# Minibinder mutations against an unannotated freshwater protein

The target was an unannotated protein from a freshwater metagenome, possibly a single domain of it.

Target sequence: MTGGNDVRVSGLLLVAQPDGSAVLVGSMVNGADTPEDLLAVAAGEVVGVLSATTLPMAQNKPLYFAGDSANAKVIFPTITAKPGERIKVKLFFSHAGELDLDAIVREQDGIYAGVTA

Starting binder sequence: SRRRKIDIFVEKIGDEVTITVRVDGKVVRIREKYSELKELVREDKDVEIARIDDDAYLKLILLDDGRLFLIFMSSNFSQLFDLENVRRRVRYN

In silico complex, binder last:
């Protein structure tokens, strides 16, 4: 396996929605010289709905999940964590494998007011 | 979003995987060898293996490290199962 060591994730968090869903915020980039794919994202045991079947990650072409530069979307139908709590997020990459991290859940207000499903 | 009555049972005994999904009365059951499930998804890494209705379906993902996961997807409920060592029932209503 090659390329697995060069996936970087920045600013990853969840924004809770009024209907009980959540939207992924943040970015990730593949620094490896071979293509990568994000296959799935889970928050706890809930699997997010990706804006495409899989999300391709060409070398040094970031995925941006929210904001003016967003080019991808991940929506979790339900989330058990409340704003202010942390939830384990698992990222499933075809080559790099599973990357686990803790993400904070934020309210849909302030700078996150425009983050909608 | 539509609320659904969902009952999922996933069990691996030896190499035999049993997946039973009930969604609002519709039932899908899959019984297959773990090794065969890996072969189904080996080339594509992400394969839909069954569809319960226009909203709910099952898919597999396979990582290069050899780990196989089952995902149940629907518009208002989803669930991930690591198929390596699994015996789980999940209900959503």
């Amino acid at each position: 396996m090659t390329g697995g060591n060069d996936v970087r994730v920045s600013g990853l968090l969840l924004v809770a929605q009024p209907d009980g869903s959540a939207v992924l915020v943040g970015s990730m980039v593949n620094g490896a010289d071979t293509p990568e794919d994000l296959l799935a994202v889970a928050a706890g045991e809930v699997v997010g709905v990706l804006s495409a079947t899989t999300l391709p990650m060409a070398q040094n072409k970031p995925l941006y999940f929210a904001g003016d530069s967003a080019n991808a979307k991940v929506i979790f139908p339900t989330i058990t964590a409340k704003p202010g709590e942390r939830i384990k997020v698992k990222l499933f990459f075809s080559h790099a494998g599973e990357l686990d991290l803790d993400a904070i859940v934020r309210e849909q207000d302030g700078i996150y007011a425009g983050v909608t499903a | 979003s539509r609320r659904r009555k969902i009952d999922i049972f996933v069990e691996k005994i030896g190499d035999e995987v049993t997946i039973t999904v009930r969604v609002d009365g519709k039932v899908v059951r899959i019984r297959e060898k773990y090794s065969e499930l890996k072969e189904l998804v080996r080339e594509d890494k992400d394969v839909e293996i069954a569809r319960i209705d226009d909203d709910a379906y099952l898919k597999l993902i396979l990582l290069d490290d050899g780990r196989l996961f089952l995902i149940f997807m629907s518009s208002n409920f989803s669930q991930l199962f690591d198929l390596e060592n699994v015996r789980r029932r999940v209900r959503y209503n």

All structures and binding effects described here were computed by prediction, not measured in a laboratory.

## N76D and Q79R

N76D with Q79R was predicted to weaken binding relative to the starting design, the initial baseline. The binder's Gln79 had hydrogen-bonded to the target's Glu45, but neither new residue held a steady contact. The binder's Asp46 and Asp64 also lost their contacts with the target's Thr54 and Ser94, respectively.

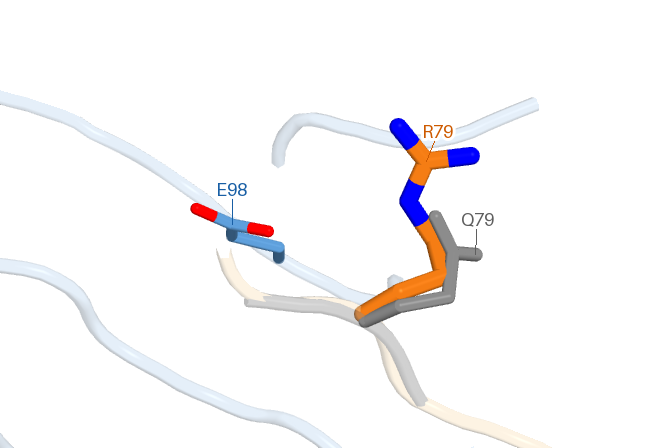
Q79R near the target's Glu98, with the old binder overlaid on the new pose (old side chain gray, new orange, target blue). The close-ups each come from a single predicted structure, whose polar contacts are dashed; the description keeps to bonds found in a majority of the models.

## N76Q and Q79L

Pairing N76Q with Q79L gave a poorer predicted binder. Position 76 still only brushed the target, while Leu79 rested against the target's Glu45 with no polar side chain to hydrogen-bond to it. The binder's neighbouring Ser78 also lost its hydrogen bond to the target's Val47 backbone.

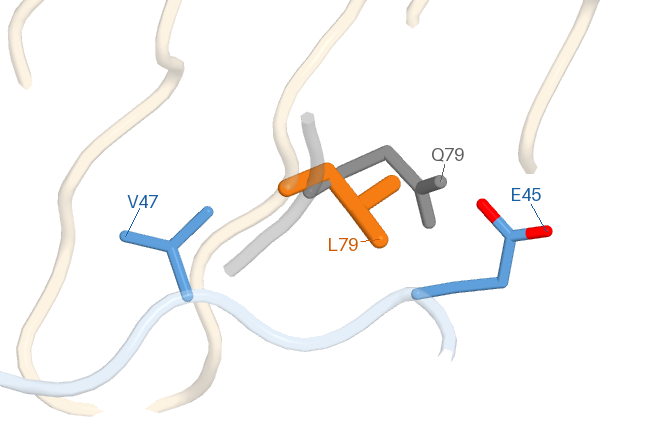
Q79L beside the target's Glu45 and Val47.

## S75Y and S78F

S75Y and S78F together were expected to make a far weaker binder, and no reliable bound structure emerged. The binder's Ser75 had grazed the target's Pro77, and Ser78 had nestled against Val47, hydrogen-bonding to its backbone. Aromatic rings may have been too bulky here, though either mutation could have been responsible.

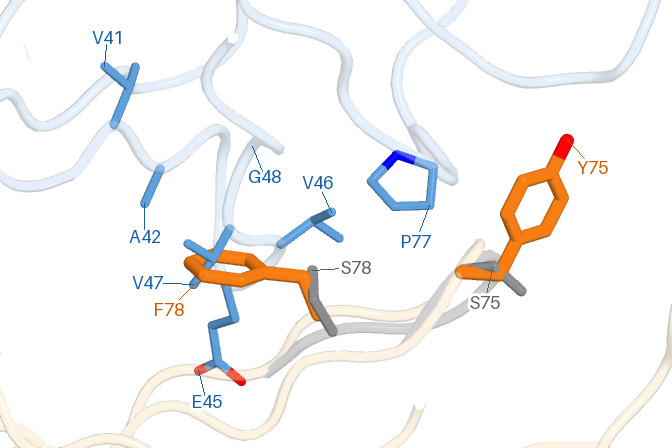
S75Y and S78F overlaid on the earlier pose, near the target's Val47, Gly48 and Pro77.

## K45G, M73Q and R88E

Combining K45G, M73Q and R88E was predicted to weaken binding greatly, leaving the binder's placement uncertain. The binder's Lys45 had barely reached the target, but Met73 had covered the target's Val47 and Val49, and Arg88 had formed a salt bridge with Glu45. Reversing that charge plausibly introduced repulsion, although its effect was not isolated.

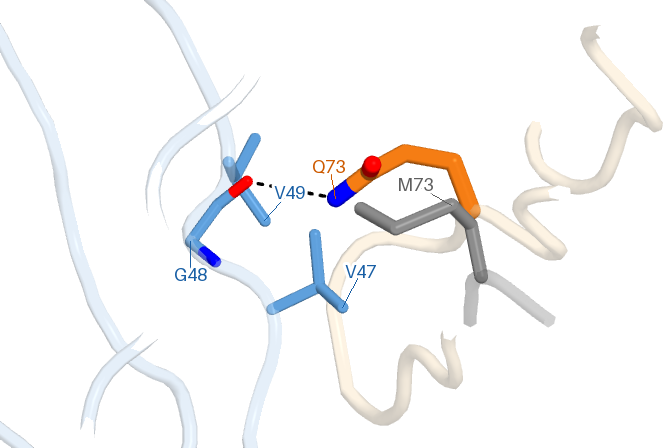
M73Q beside the target's Val47, Gly48 and Val49.

## D64P

D64P produced a far better predicted binder and became the baseline. In this binder loop, Asp64 had hydrogen-bonded to the target's Ser94 backbone and His95. Proline gave up those bonds but lay against Ser94, His95 and Gly97. Its ring may have stiffened the loop in a suitable shape while sparing the cost of stripping water from a charge.

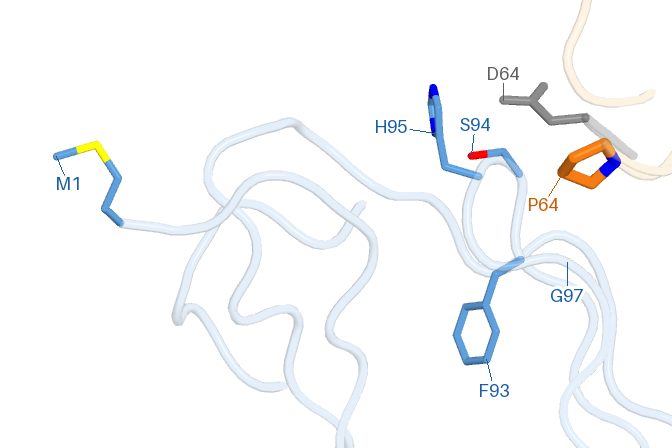
D64P beside the target's Ser94, His95 and Gly97.

## F69R

F69R was predicted to weaken binding sharply. Like the phenylalanine it replaced, the binder's Arg69 touched the target's Phe92, and it added a salt bridge to Glu98. However, the binder's Ile61 lost contact with Phe92, and Pro64 with Ser94. The new ion pair apparently could not repay the cost of placing a charge in a hydrophobic patch.

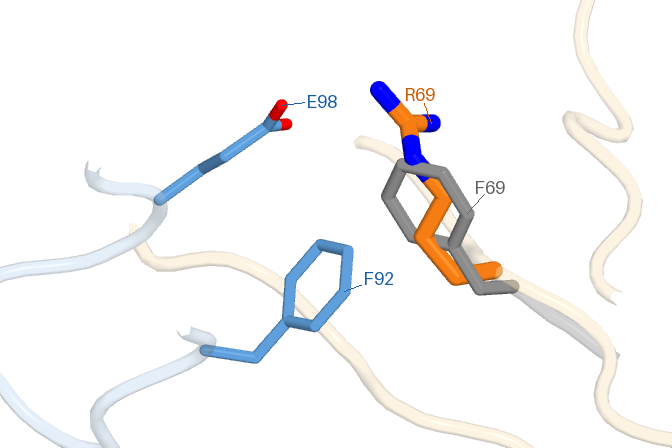
F69R beside the target's Phe92 and Glu98.

## D44P, D46A and M73Q

The variant carrying D44P, D46A and M73Q was expected to be a weaker binder. Pro44 made no lasting contact, and Ala46, like the aspartate before it, only skimmed the target. Gln73 traded methionine's packing on the target's Val47 for a hydrogen bond to that residue's backbone and contact with Val49. A polar amide may have suited these valines less well.

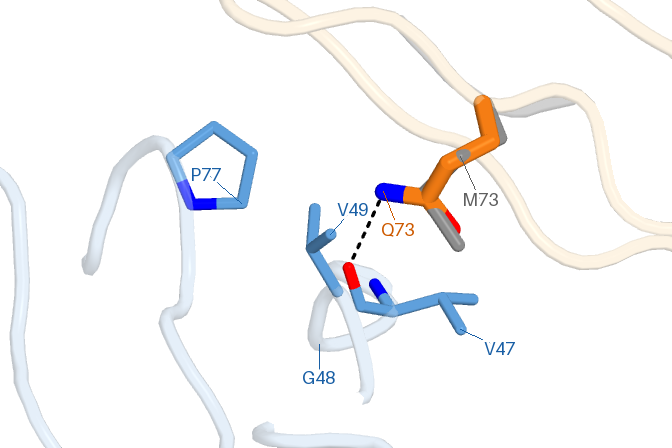
M73Q near the target's Val47, Gly48, Val49 and Pro77.

## R67Y and F77L

R67Y plus F77L made a much poorer predicted binder. Uncharged Tyr67 could not replace arginine's salt bridge to the target's Glu98, and Leu77 lost phenylalanine's light touch on the target's Pro77. The binder's Gln79 also released Glu45. The missing salt bridge was a plausible cause, but the mutations were not tested separately.

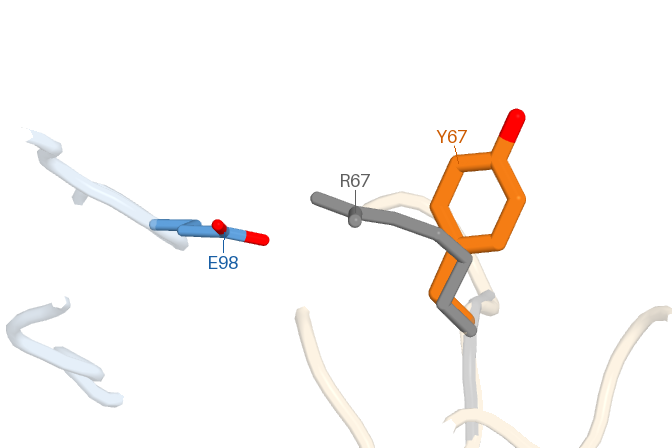
R67Y near the target's Glu98.

## L63F

L63F alone was predicted to weaken binding severely, and the complex could not be modelled with confidence. The binder's Leu63 had sat against the target's Phe92. Since both side chains are hydrophobic, the problem was probably the larger, flatter ring.

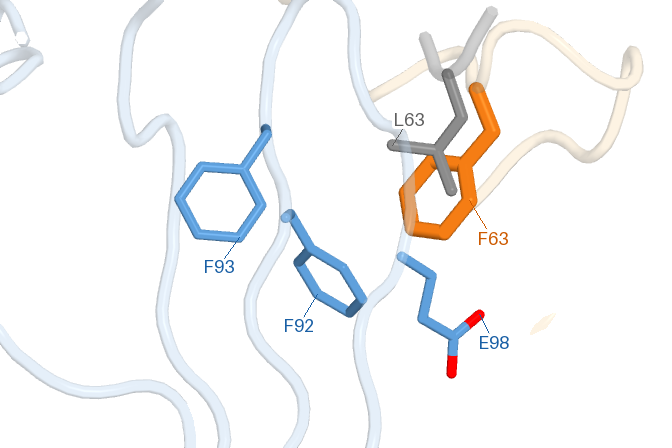
L63F near the target's Phe92, Phe93 and Glu98.

## S74A and Q79R

S74A with Q79R left predicted binding about the same, and the baseline was kept. Position 74 remained at the fringe, grazing the target's Pro77. Arg79 leaned on the target's Glu45 in place of glutamine's hydrogen bond, without forming a salt bridge.

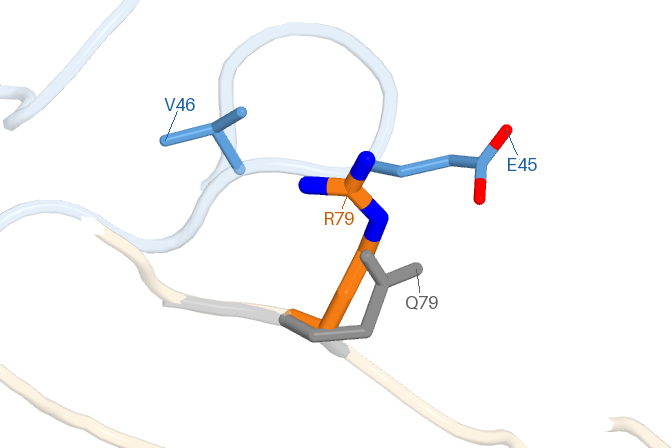
Q79R beside the target's Glu45 and Val46.

## I71M and L80V

I71M and L80V yielded a far poorer predicted binder that docked differently. The binder's Ile71 and Leu80 had both contacted the target's Val47, and Leu80 had also touched Phe92 and made a backbone hydrogen bond with Glu45. Now Met71 met Gly97, while Val80 lay by Leu39 and Ser94. The original fit may have depended on side-chain shape as well as hydrophobicity.

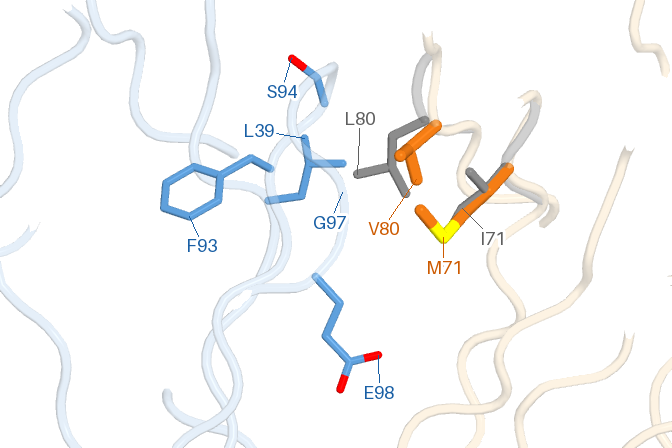
I71M and L80V near the target's Leu39, Ser94 and Gly97, with the old binder overlaid on the new pose.

## P64M and L80E

P64M with L80E was expected to be a much weaker binder, again in an altered pose. Met64 left the target's Ser94 region for residues including Thr2 and Ala32, and Glu80 hydrogen-bonded to the target's Tyr64. A carboxylate would probably have fared badly in leucine's old place, among the target's Val47, Phe92 and acidic Glu45, though losing the proline may also have mattered.

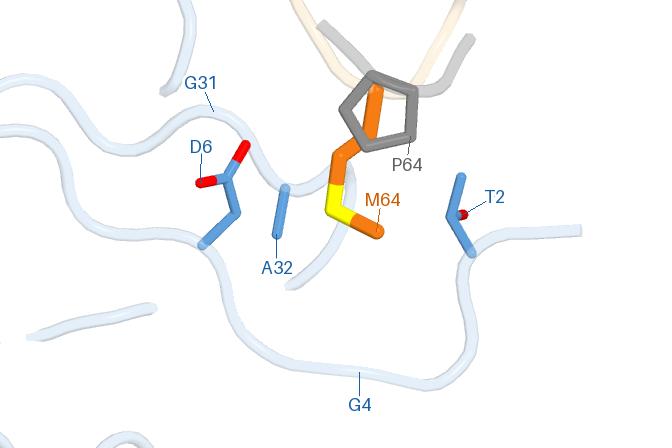
P64M near the target's Thr2, Gly4, Asp6, Gly31 and Ala32, with the old binder overlaid on the new pose.

## D44P

D44P by itself had no clear effect on predicted binding and was not adopted. The binder's Asp44 had made no stable contact, and proline only brushed the target's Leu39.

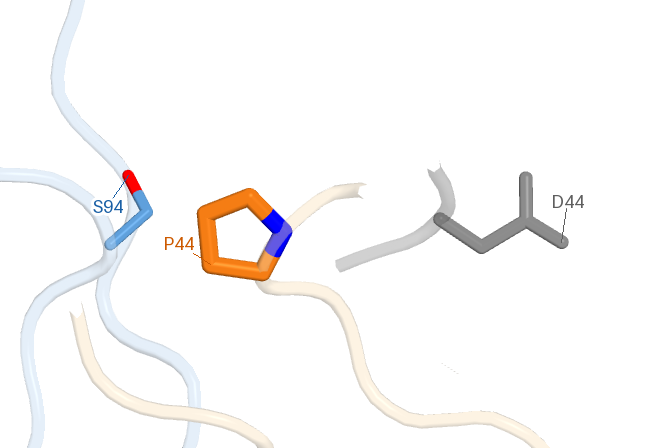
D44P near the target's Ser94, with the old binder overlaid on the new pose.

## D44P and D46A

D44P together with D46A was predicted to strengthen binding, and this variant became the baseline. Pro44 now rested on the target's Ser94, while Ala46 kept only a light contact with Leu39. Because D44P alone had been neutral, D46A made the difference in this setting, perhaps by removing a charge beside a hydrophobic residue. The comparison also implicated M73Q in the earlier loss with this same pair.

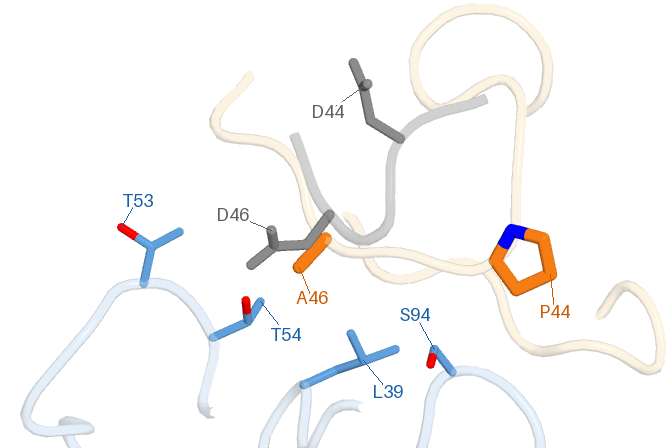
D44P and D46A near the target's Leu39, Thr53, Thr54 and Ser94.

## K59R, I71A and Q79R

Adding K59R, I71A and Q79R gave a better predicted binder, and all were carried into the baseline. Where lysine had barely reached, Arg59 hydrogen-bonded to the target's backbone at Leu39 and Thr53. The smaller Ala71 still touched Val47, and Arg79 now formed a salt bridge with Glu45. The binder's Ile61 also returned to Phe92. The arginines' reach and hydrogen-bond donors may have helped, but no single mutation could be credited.

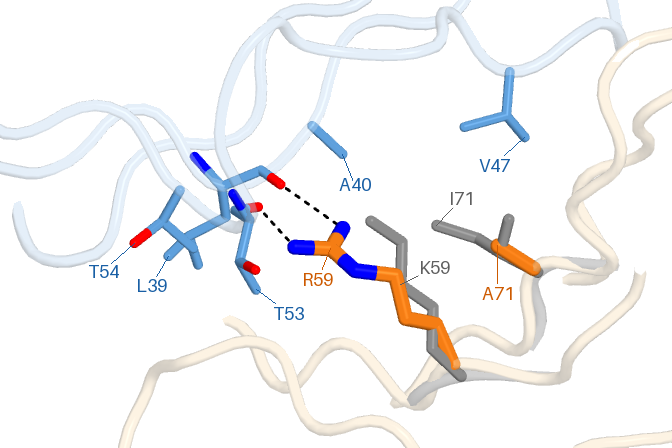
K59R and I71A near the target's Leu39, Ala40, Val47, Thr53 and Thr54.

## P64D

The reversion P64D was predicted to weaken binding greatly. Asp64 recovered its hydrogen bonds to the target's Ser94 and His95 but lacked proline's contact with Gly97, and the binder's Ile61 slipped off Phe92. In a second background, proline's shape thus seemed worth more than those bonds.

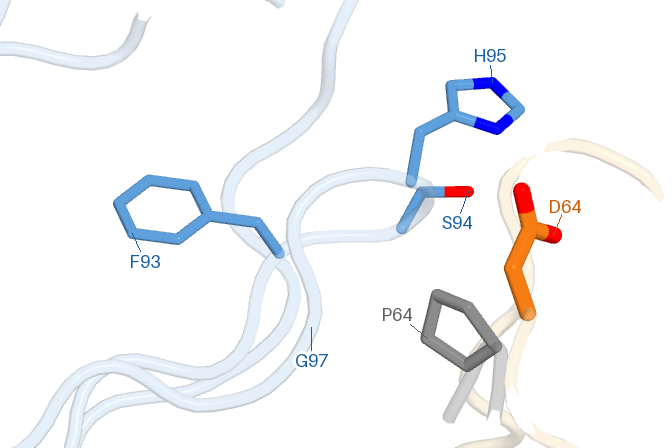
P64D beside the target's Ser94, His95 and Gly97.

## A46W and S78V

A46W with S78V was expected to be a far weaker binder, with no dependable docking arrangement. Tryptophan added bulk where alanine had skimmed the target's Leu39 and Thr54. Valine lacked the hydroxyl that serine could offer to the target's Val47 backbone. Either crowding or a lost hydrogen bond could have explained the result.

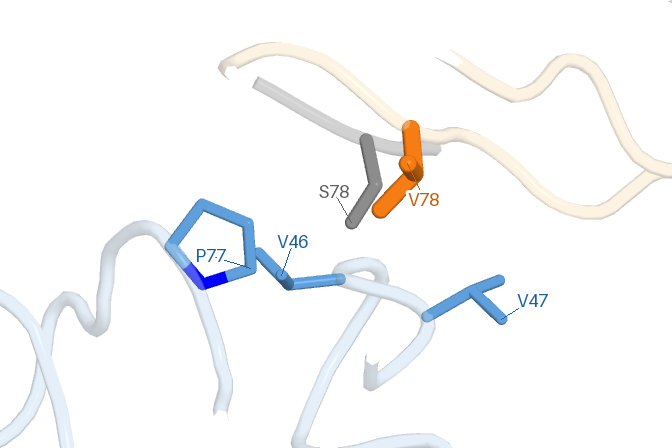
S78V near the target's Val46, Val47 and Pro77.

## F69L

F69L left predicted binding essentially unchanged and was not kept. Leucine preserved the contact with the target's Phe92, although the binder's Ile61 lost its own and Arg79 lost its salt bridge. Set beside F69R, this suggested that position 69 needed a hydrophobic side chain, but not necessarily an aromatic one.

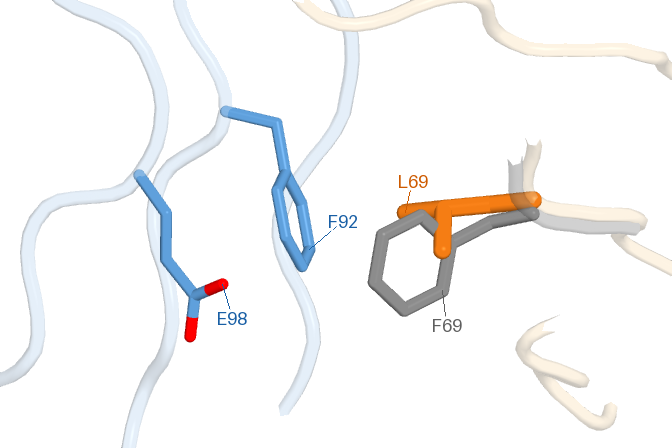
F69L beside the target's Phe92 and Glu98.

## The final design

The best design carried D44P, D46A, K59R, D64P, I71A and Q79R. It was a far better predicted binder than the starting design, with a confidently modelled interface.

Final binder sequence: SRRRKIDIFVEKIGDEVTITVRVDGKVVRIREKYSELKELVREPKAVEIARIDDDAYLRLILLPDGRLFLAFMSSNFSRLFDLENVRRRVRYN

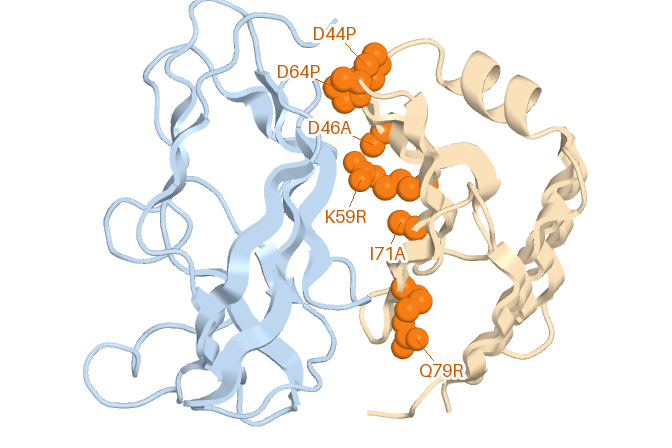
The whole final complex, with the target pale blue, the binder pale orange and the side chains that differ from the start as orange spheres.

## What this target wants from a binder

The predictions favored hydrophobic cover for the target's Phe92, Val47 and Val49. The binder's Ile61, Leu63, Phe69 and Leu80 surrounded Phe92, while Ala71, Met73 and Leu80 met the valines. Leucine could serve at position 69, but arginine there, phenylalanine at 63 and glutamine at 73 were disfavored.

The clearest preference was for proline over aspartate at binder position 64, against the target's Ser94, His95 and Gly97. Alanine was likewise preferred to aspartate at 46 when Pro44 was present.

Around this core, the favored design placed Arg67 at the target's Glu98, and Arg79 and Arg88 at Glu45, although Arg79 was never shown to help alone. Arg59, Ser78 and the backbone of Leu80 hydrogen-bonded to the target's backbone. Every variant that replaced Arg67, Ser78, Leu80 or Arg88 was a much poorer predicted binder, albeit always with other mutations present. Overall, the predictions favored keeping those residues, and avoiding extra bulk at close contacts or new charges within the hydrophobic patch.